# A nanobody against a Klebsiella glycosyltransferase

Picture a lysine near the end of a helix, its long, greasy stem tipped with a positive charge. Just beyond it, the chain turns through a short loop into a strand rich in aromatic residues. This is our site, on a family 2 glycosyltransferase from Klebsiella.

Here is the target, possibly a single domain of the protein: MSVSIIIPVYNVSSYLEEAINSVLEQISKNDEIIIVNDGSTDDSGEKIDCLYSNHPNVIIIHTTNYGLGGARNNGLKHATKEFVYYFDSDDILSPGLIESFYGFVE

And here is the starting nanobody: EVQLVESGGGLVQAGGSLRLSCAASGFIISDYFTTWYRQAPGKEREWVAAITVDDRTDYADSVKGRFTISRDNSKNTVYLQMNSLKPEDTAVYYCNVKPQYSVTLLRSYWGQGTQVTVSS

Modelled complex:
């Protein structure tokens, strides 16, 4: 089982590190995170590049602002895994959520 | 039972044209975000064209102006019209559908692929 997790980002510089790290703590080596910076006007884009550009499971996409639906669509073009999950960058992923999805593959 | 079946691949001379089809059964293809990908030998799979549930299209820079994605809802089929083909377009082409709007984990679907070979 493998999951593409799409994370739209727009002006969430103060939240994004905690939010994205909560996802990174739960993914497997076969999962991918697709971060879509939807034309942020704060330092969100720079922060994403600084923190995650060298992570092997992370794909970073920078675009002009298209809104939430557009940002998700821009992420979907890069999603290659068996399943898709949309994650809001201003939330914290519940502990064990992704692991619970893998329980159905045993 | 859900299936995606690609067809229309083959051998073509550089500058030629092919039309690929992605026929869906077991679901309504227009409810999904549909992407054509390609994978050349020894390379990673890359997206080339996408069509949204509301008929917006987008293309990779390498194919823009040469490829056109379209959908025929009466045939439950998505097409990729490939014009002005180049040897670098040689690859296995895959059709993929993903749920476009969801708050839960949802399965995407892949076809088996169709080979396109462009000779110089």
């Amino acid at each position: 089982m493998s999951v593409s997790i799409i994370i739209p980002v727009y002006n969430v510089s103060s939240y994004l590190e905690e939010a994205i790290n909560s996802v990174l703590e739960q993914i497997s080596k076969n999962d991918e995170i697709i971060i879509v910076n939807d034309g942020s006007t704060d330092d969100s884009g720079e922060k994403i590049d600084c923190l995650y550009s060298n992570h092997p499971n992370v794909i970073i996409i920078h675009t002009t602002n298209y809104g939430l639906g557009g940002a998700r669509n821009n992420g979907l073009k890069h999603a290659t895994k068996e399943f898709v999950y949309y994650f809001d960058s201003d939330d914290i992923l519940s502990p064990g959520l992704i692991e619970s999805f893998y329980g159905f593959v045993e | 039972e859900v299936q995606l079946v690609e067809s229309g691949g083959g051998l073509v001379q550089a500058g030629g044209s092919l039309r690929l089809s992605c026929a869906a059964s077991g679901f309504i293809i227009s409810d999904y975000f549909t992407t054509w990908y390609r994978q050349a030998p020894g390379k990673e799979r890359e997206w080339v064209a996408a069509i949204t549930v509301d008929d917006r299209t987008d293309y990779a820079d390498s194919v823009k102006g040469r490829f056109t994605i379209s959908r025929d809802n009466s045939k439950n089929t998505v097409y990729l019209q490939m014009n002005s083909l180049k040897p670098e377009d040689t690859a296995v082409y895959y059709c993929n559908v993903k749920p476009q709007y969801s708050v839960t984990l949802l399965r995407s679907y892949w076809g088996q692929g169709t080979q396109v070979t462009v000779s110089s």

Every structure and every effect on binding comes from a computer model, with nothing measured. Numbering is sequential along each chain, with no antibody scheme. Changes are always in the binder, and each mutant is built on and compared with the running best.

## The binder's loops

We begin with Ile29→Leu + Ser108→Asn, in CDR1 and CDR3. The model cannot place the starting design reliably, so neither residue has known partners. Predicted affinity falls, and we keep the start. The mutant's placement is just as uncertain, leaving no contacts to interpret.

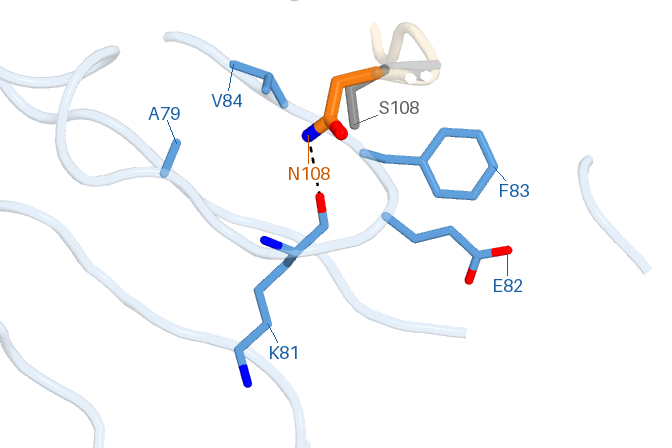
Ser108→Asn beside target Ala79 and Lys81 to Val84, with the old side chain gray, the new one orange and target residues blue. Dashes in these pictures mark polar contacts in a single prediction; the text follows the consensus of the predictions, so the two can differ.

Next comes Arg56→Ser + Pro99→Glu, in CDR2 and CDR3, again with no known partners. Predicted affinity rises sharply, and this becomes the running best. A defined complex emerges, yet neither new residue holds a steady contact with the target. Perhaps losing proline frees CDR3 to adopt a suitable shape, but we cannot separate the two changes.

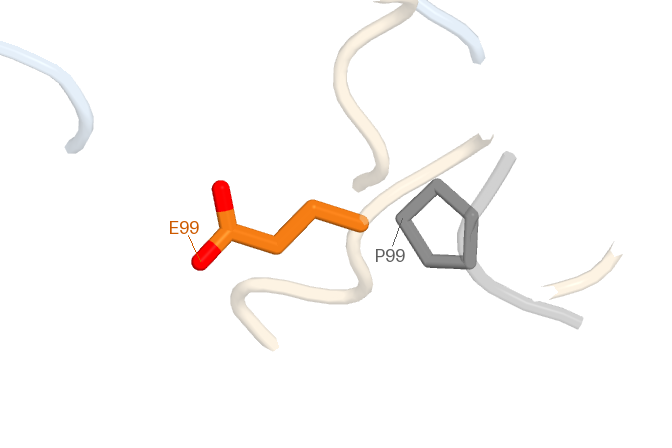
Pro99→Glu, with no target residue close enough to draw.

## CDR3 along the helix end and strand

Now take Lys98→Trp + Ser108→Phe. Lys98 hydrogen-bonds to the backbone of target Leu76 and Ala79, and rests against them and Val84. Ser108 bonds to the backbone of target Lys81 and pairs, main chain to main chain, with Glu82. The model finds this mutant far less likely to bind. Trp98 touches only Leu76, while Phe108 keeps the Glu82 pairing and covers Leu76, Ala79 and Val84. The added nonpolar contact apparently cannot replace the lost side-chain hydrogen bonds.

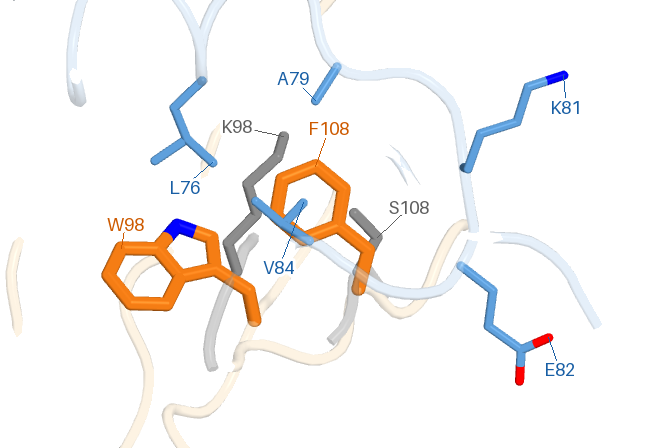
Lys98→Trp + Ser108→Phe with target Leu76, Ala79, Lys81, Glu82 and Val84.

In Leu105→Ile + Leu106→Phe, the first leucine lies against target Phe101 and Phe104. The second pairs with the backbone of target Val84 and touches Val84 and Tyr86. The changes are predicted to destabilize the complex. Phe106 keeps those contacts, but Ile105 trades Phe104 for Phe83 and Tyr85, and binder Thr104 loses its packing with target Tyr86. The new shapes may sit less well along the strand.

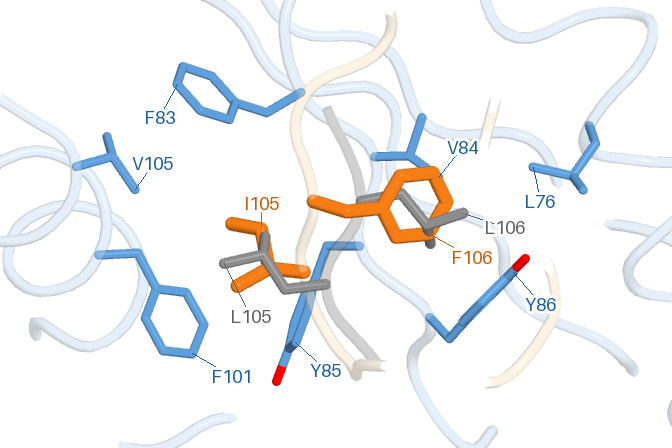
Leu105→Ile + Leu106→Phe with target residues including Phe83 to Tyr86 and Phe101.

Lys98→Ile, on its own, replaces the side chain that bonds to target Leu76 and Ala79. Predicted affinity drops steeply. Ile98 finds no lasting partner, and binder Phe33 loses touch with target Asn73 and Lys77. Helix ends expose backbone carbonyls, and lysine's amine probably caps them here, which a short hydrocarbon cannot do.

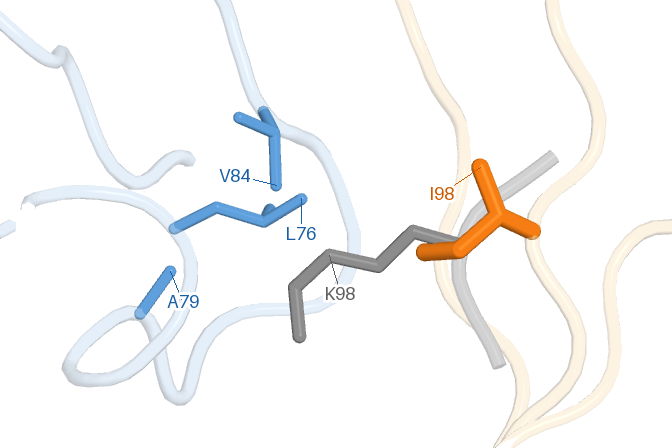
Lys98→Ile with target Leu76, Ala79 and Val84.

What about Leu105→Tyr, at the residue resting on target Phe101 and Phe104? Predicted affinity decreases. Tyrosine retains both partners and adds Phe83 and Tyr85, but binder Thr104 again loses its packing with target Tyr86. The larger ring may gain its contacts at a neighbor's expense.

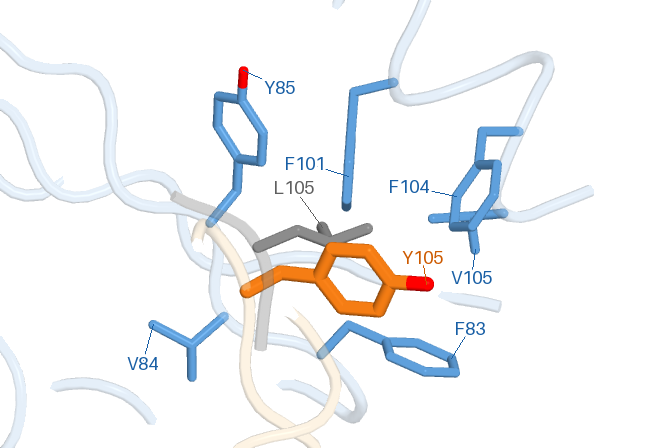
Leu105→Tyr with target Phe83 to Tyr85, Phe101, Phe104 and Val105.

We return to Ser108→Asn, now alone, where serine bonds to the backbone of target Lys81 and Glu82. The change is predicted to stabilize the complex, and we carry it forward. Asn108 preserves those bonds and also reaches the backbone of Ala79, while binder Tyr37 gives up its own bond there. The longer amide seems to fit this loop better. Notice that our first mutant included this same change, in a design with no settled placement.

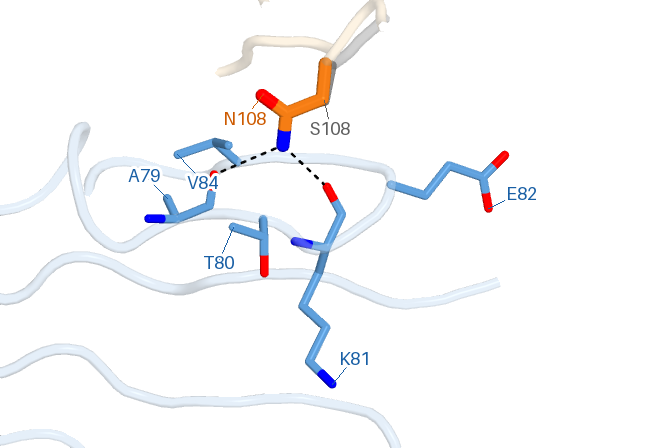
Ser108→Asn with target Ala79 to Glu82 and Val84.

## The helix face and the adjoining loop and strand

Consider Phe33→Glu + Val103→Leu. Phe33, in CDR1, lies across target Asn73, Leu76 and Lys77, while Val103 only grazes Arg72 and Tyr86. Predicted affinity is essentially unchanged, so the running best stays. Glu33 has no consistent contact, and Leu103 remains peripheral. New contacts elsewhere, such as binder Arg45 against target Thr80, may offset the losses.

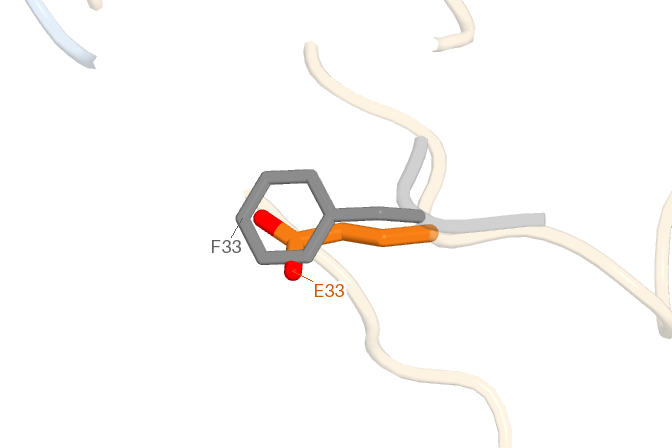
Phe33→Glu, with the old binder laid onto the new pose and no target residue close enough to draw.

With Tyr101→Arg + Asn108→Lys, we change a tyrosine that brushes target Phe83 and the asparagine bonded to Ala79, Lys81 and Glu82. By the model, binding becomes much less likely. No reliable placement survives. Losing the amide is a plausible cause, though this pair cannot establish it.

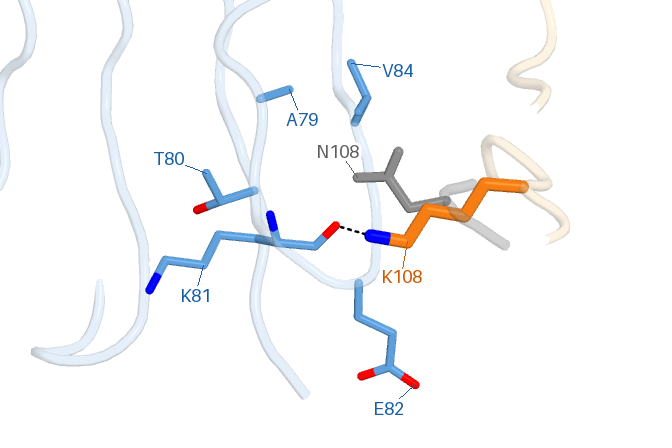
Asn108→Lys with target Ala79 to Glu82 and Val84.

Asp58→Arg reverses the charge of a CDR2 residue that forms a salt bridge with target Lys77, our opening lysine. Predicted affinity falls a long way. Arg58 makes no steady contact, and binder Phe33 slips off target Asn73 and Leu76. Replacing attraction with repulsion probably loosens the hold on the helix.

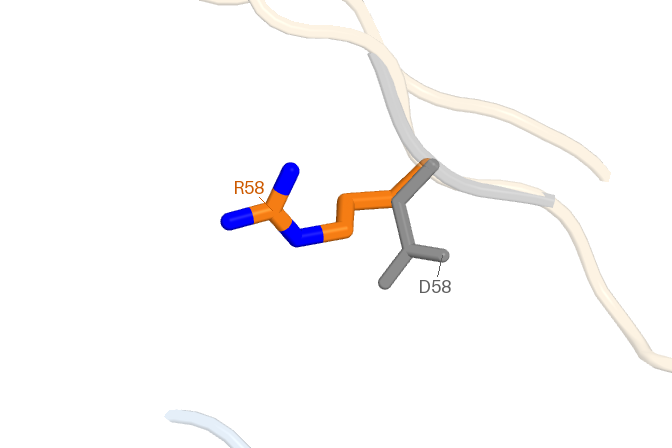
Asp58→Arg, with the old binder laid onto the new pose and no target residue close enough to draw.

Next is Ala50→Trp + Thr104→Ile. Ala50, in CDR2, touches target Lys77, and Thr104 lies along Tyr85 and Tyr86, pairing with the latter's backbone. The model sees about the same likelihood of binding, and we keep neither change. Ile104 preserves threonine's contacts, as a backbone interaction allows. Trp50 spreads over Asn73, Leu76 and Lys77, but binder Lys98 loses its bond to Leu76, so gains and losses may cancel.

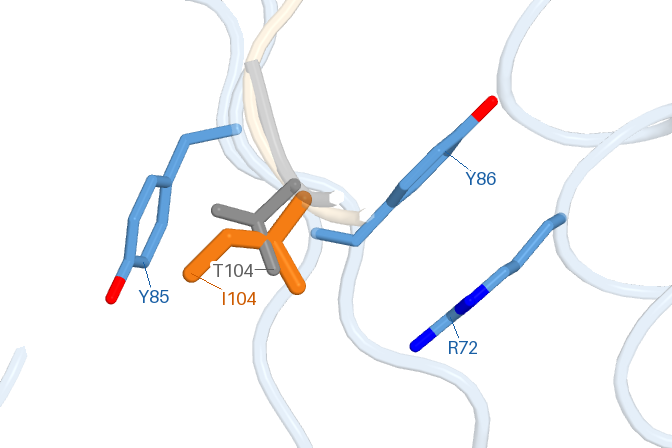
Thr104→Ile with target Arg72, Tyr85 and Tyr86.

Tyr101→Phe + Asn108→Phe revisits the light contact with target Phe83 and the bonds to the Ala79–Glu82 loop. This pair is predicted to destabilize the complex severely. The model no longer settles on a placement. Tyr101 loses only a hydroxyl, so suspicion falls on position 108, where a phenyl ring offers backbone carbonyls no hydrogen-bond donor.

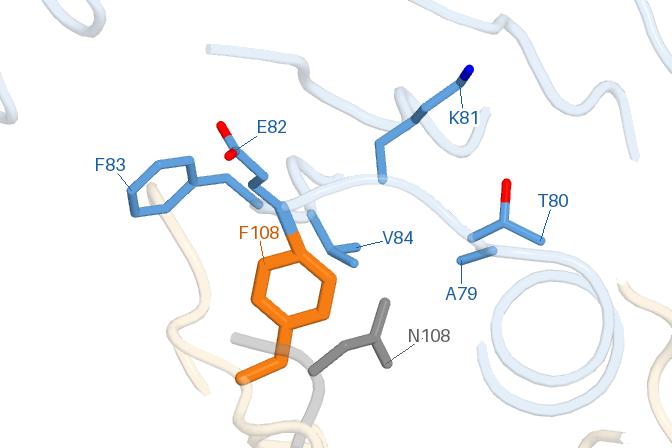
Asn108→Phe with target Ala79 to Val84.

In Leu105→Glu + Arg107→Tyr, both original residues lean on target Phe83, and the leucine also meets Phe101. Predicted affinity decreases greatly, and the placement becomes uncertain. Burying a carboxylate among aromatic rings is likely to be costly, although the tyrosine may contribute too.

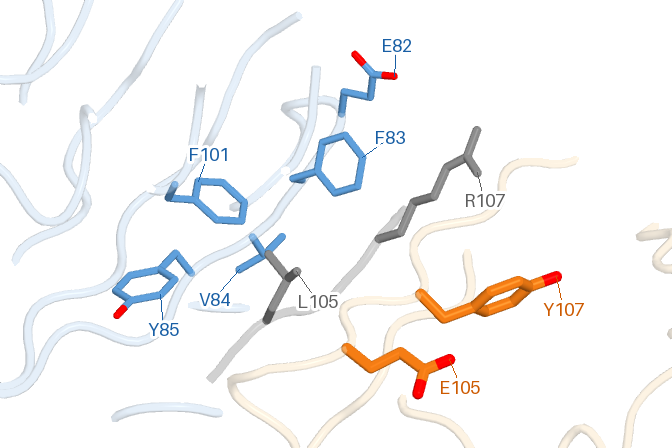
Leu105→Glu + Arg107→Tyr laid onto the earlier design's pose, with target Glu82 to Tyr85 and Phe101.

Ala50→Ser adds just a hydroxyl to the methyl group touching target Lys77. The model rates this mutant less likely to bind. Ser50 loses that contact, and binder Phe33, Lys98 and Thr104 each shed some packing. Since tryptophan was tolerated in its paired mutant, this spot may want a nonpolar surface for the lysine's stem, more than any particular size.

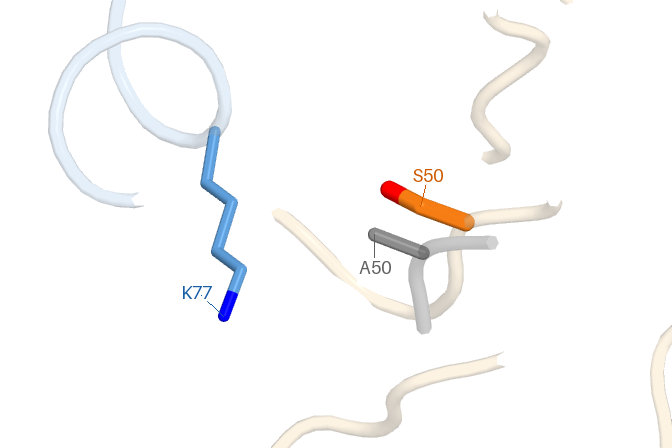
Ala50→Ser with target Lys77.

## CDR3 and its neighbors

Now for Leu106→Pro + Arg107→Met. Leu106 pairs with the backbone of target Val84 and touches Tyr86, while Arg107 rests on Phe83. Predicted affinity plunges, and no dependable complex remains. Proline lacks a backbone NH and probably breaks the strand pairing, though methionine's share is unknown.

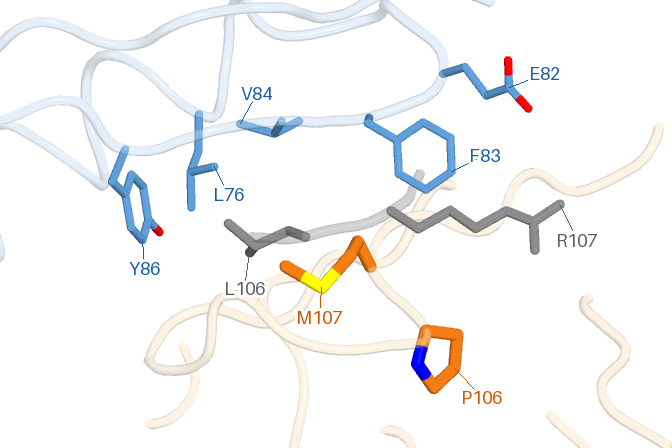
Leu106→Pro + Arg107→Met laid onto the earlier design's pose, with target Leu76, Glu82 to Val84 and Tyr86.

Lys98→Arg + Asn108→Ala alters both side chains that bond to the target backbone around Ala79. The pair is predicted to destabilize the complex strongly, and again the model cannot place the binder. Alanine removes the amide, and arginine, despite its positive charge, may be the wrong shape for the helix end. Either could be responsible.

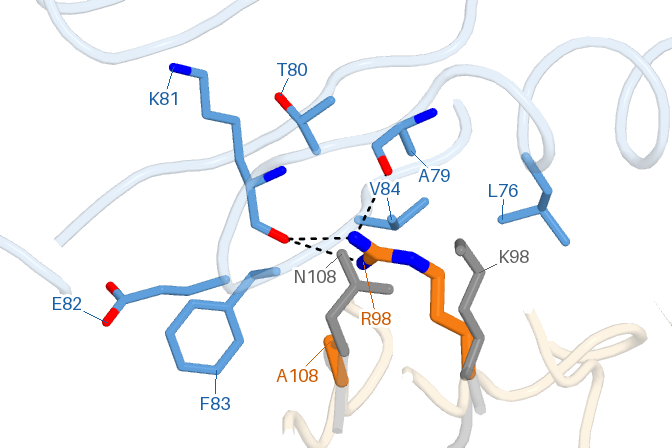
Lys98→Arg + Asn108→Ala with target Leu76 and Ala79 to Val84.

Ile29→Leu + Tyr101→Arg combines two changes we have met separately. Ile29 has no steady partner, and Tyr101 only skims target Phe83. Predicted affinity increases, giving us a new running best. Leu29 stays clear of the target and Arg101 lightly brushes target Phe104, so the contacts do not explain the gain. Arginine's tolerance here does suggest that Asn108→Lys drove the earlier loss.

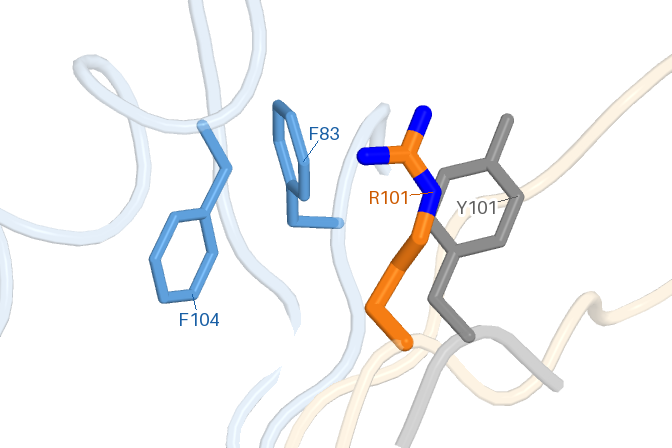
Tyr101→Arg with target Phe83 and Phe104.

Then we have Thr52→Ser + Leu106→Phe. Thr52, in CDR2, sits at the fringe of target Asn73, and Leu106 lies on Val84 and Tyr86. Predicted affinity falls, so both changes are dropped. The new residues keep the same partners, but binder Tyr37 loses its bond to target Leu76, and Asp58 no longer nestles against Lys77. The larger ring may nudge the binder away from the helix, though it is never tested alone.

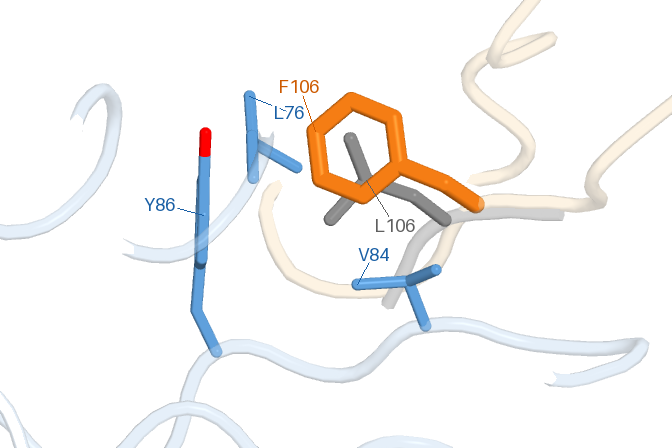
Leu106→Phe with target Leu76, Val84 and Tyr86.

## The whole interface

The best design carries Ile29→Leu + Arg56→Ser + Pro99→Glu + Tyr101→Arg + Ser108→Asn. It has a confidently modelled interface and is predicted to be far more likely to bind than the start.

Its sequence reads: EVQLVESGGGLVQAGGSLRLSCAASGFILSDYFTTWYRQAPGKEREWVAAITVDDSTDYADSVKGRFTISRDNSKNTVYLQMNSLKPEDTAVYYCNVKEQRSVTLLRNYWGQGTQVTVSS

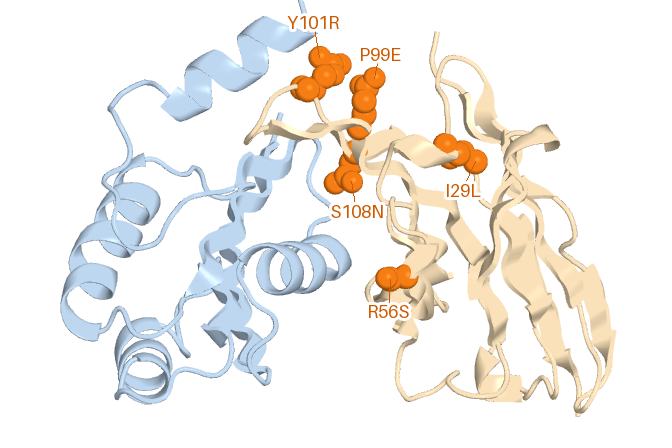
The whole final complex, with the target pale blue, the binder pale orange and side chains that differ from the start as orange spheres.

So what does this target want? The predictions favor a binder that engages its exposed backbone. Binder residues 104, 106 and 108 pair with target Tyr86, Val84 and Glu82, while Lys98 caps the helix at Leu76 and Ala79, and Asn108's amide bonds to the following loop. Leucines at 105 and 106 suit the nonpolar surface around the strand, with Arg107 resting on target Phe83.

Around target Lys77, the predictions favor an acidic residue at binder position 58 and a nonpolar one at 50. Framework Tyr37 and Trp47 also flank that lysine, and Trp110 meets target Thr80, though none of these is varied. Binder positions 33 and 103, and the side chain at 104, appear more forgiving.

The clearest things to avoid, by the model, are isoleucine at 98, arginine at 58, serine at 50 and tyrosine at 105. Paired changes also warn against other replacements of Lys98, a charge at 105, proline or phenylalanine at 106, and lysine, alanine or phenylalanine at 108. Here, extra contact seems to matter less than keeping the hydrogen bonds to the target's backbone aligned.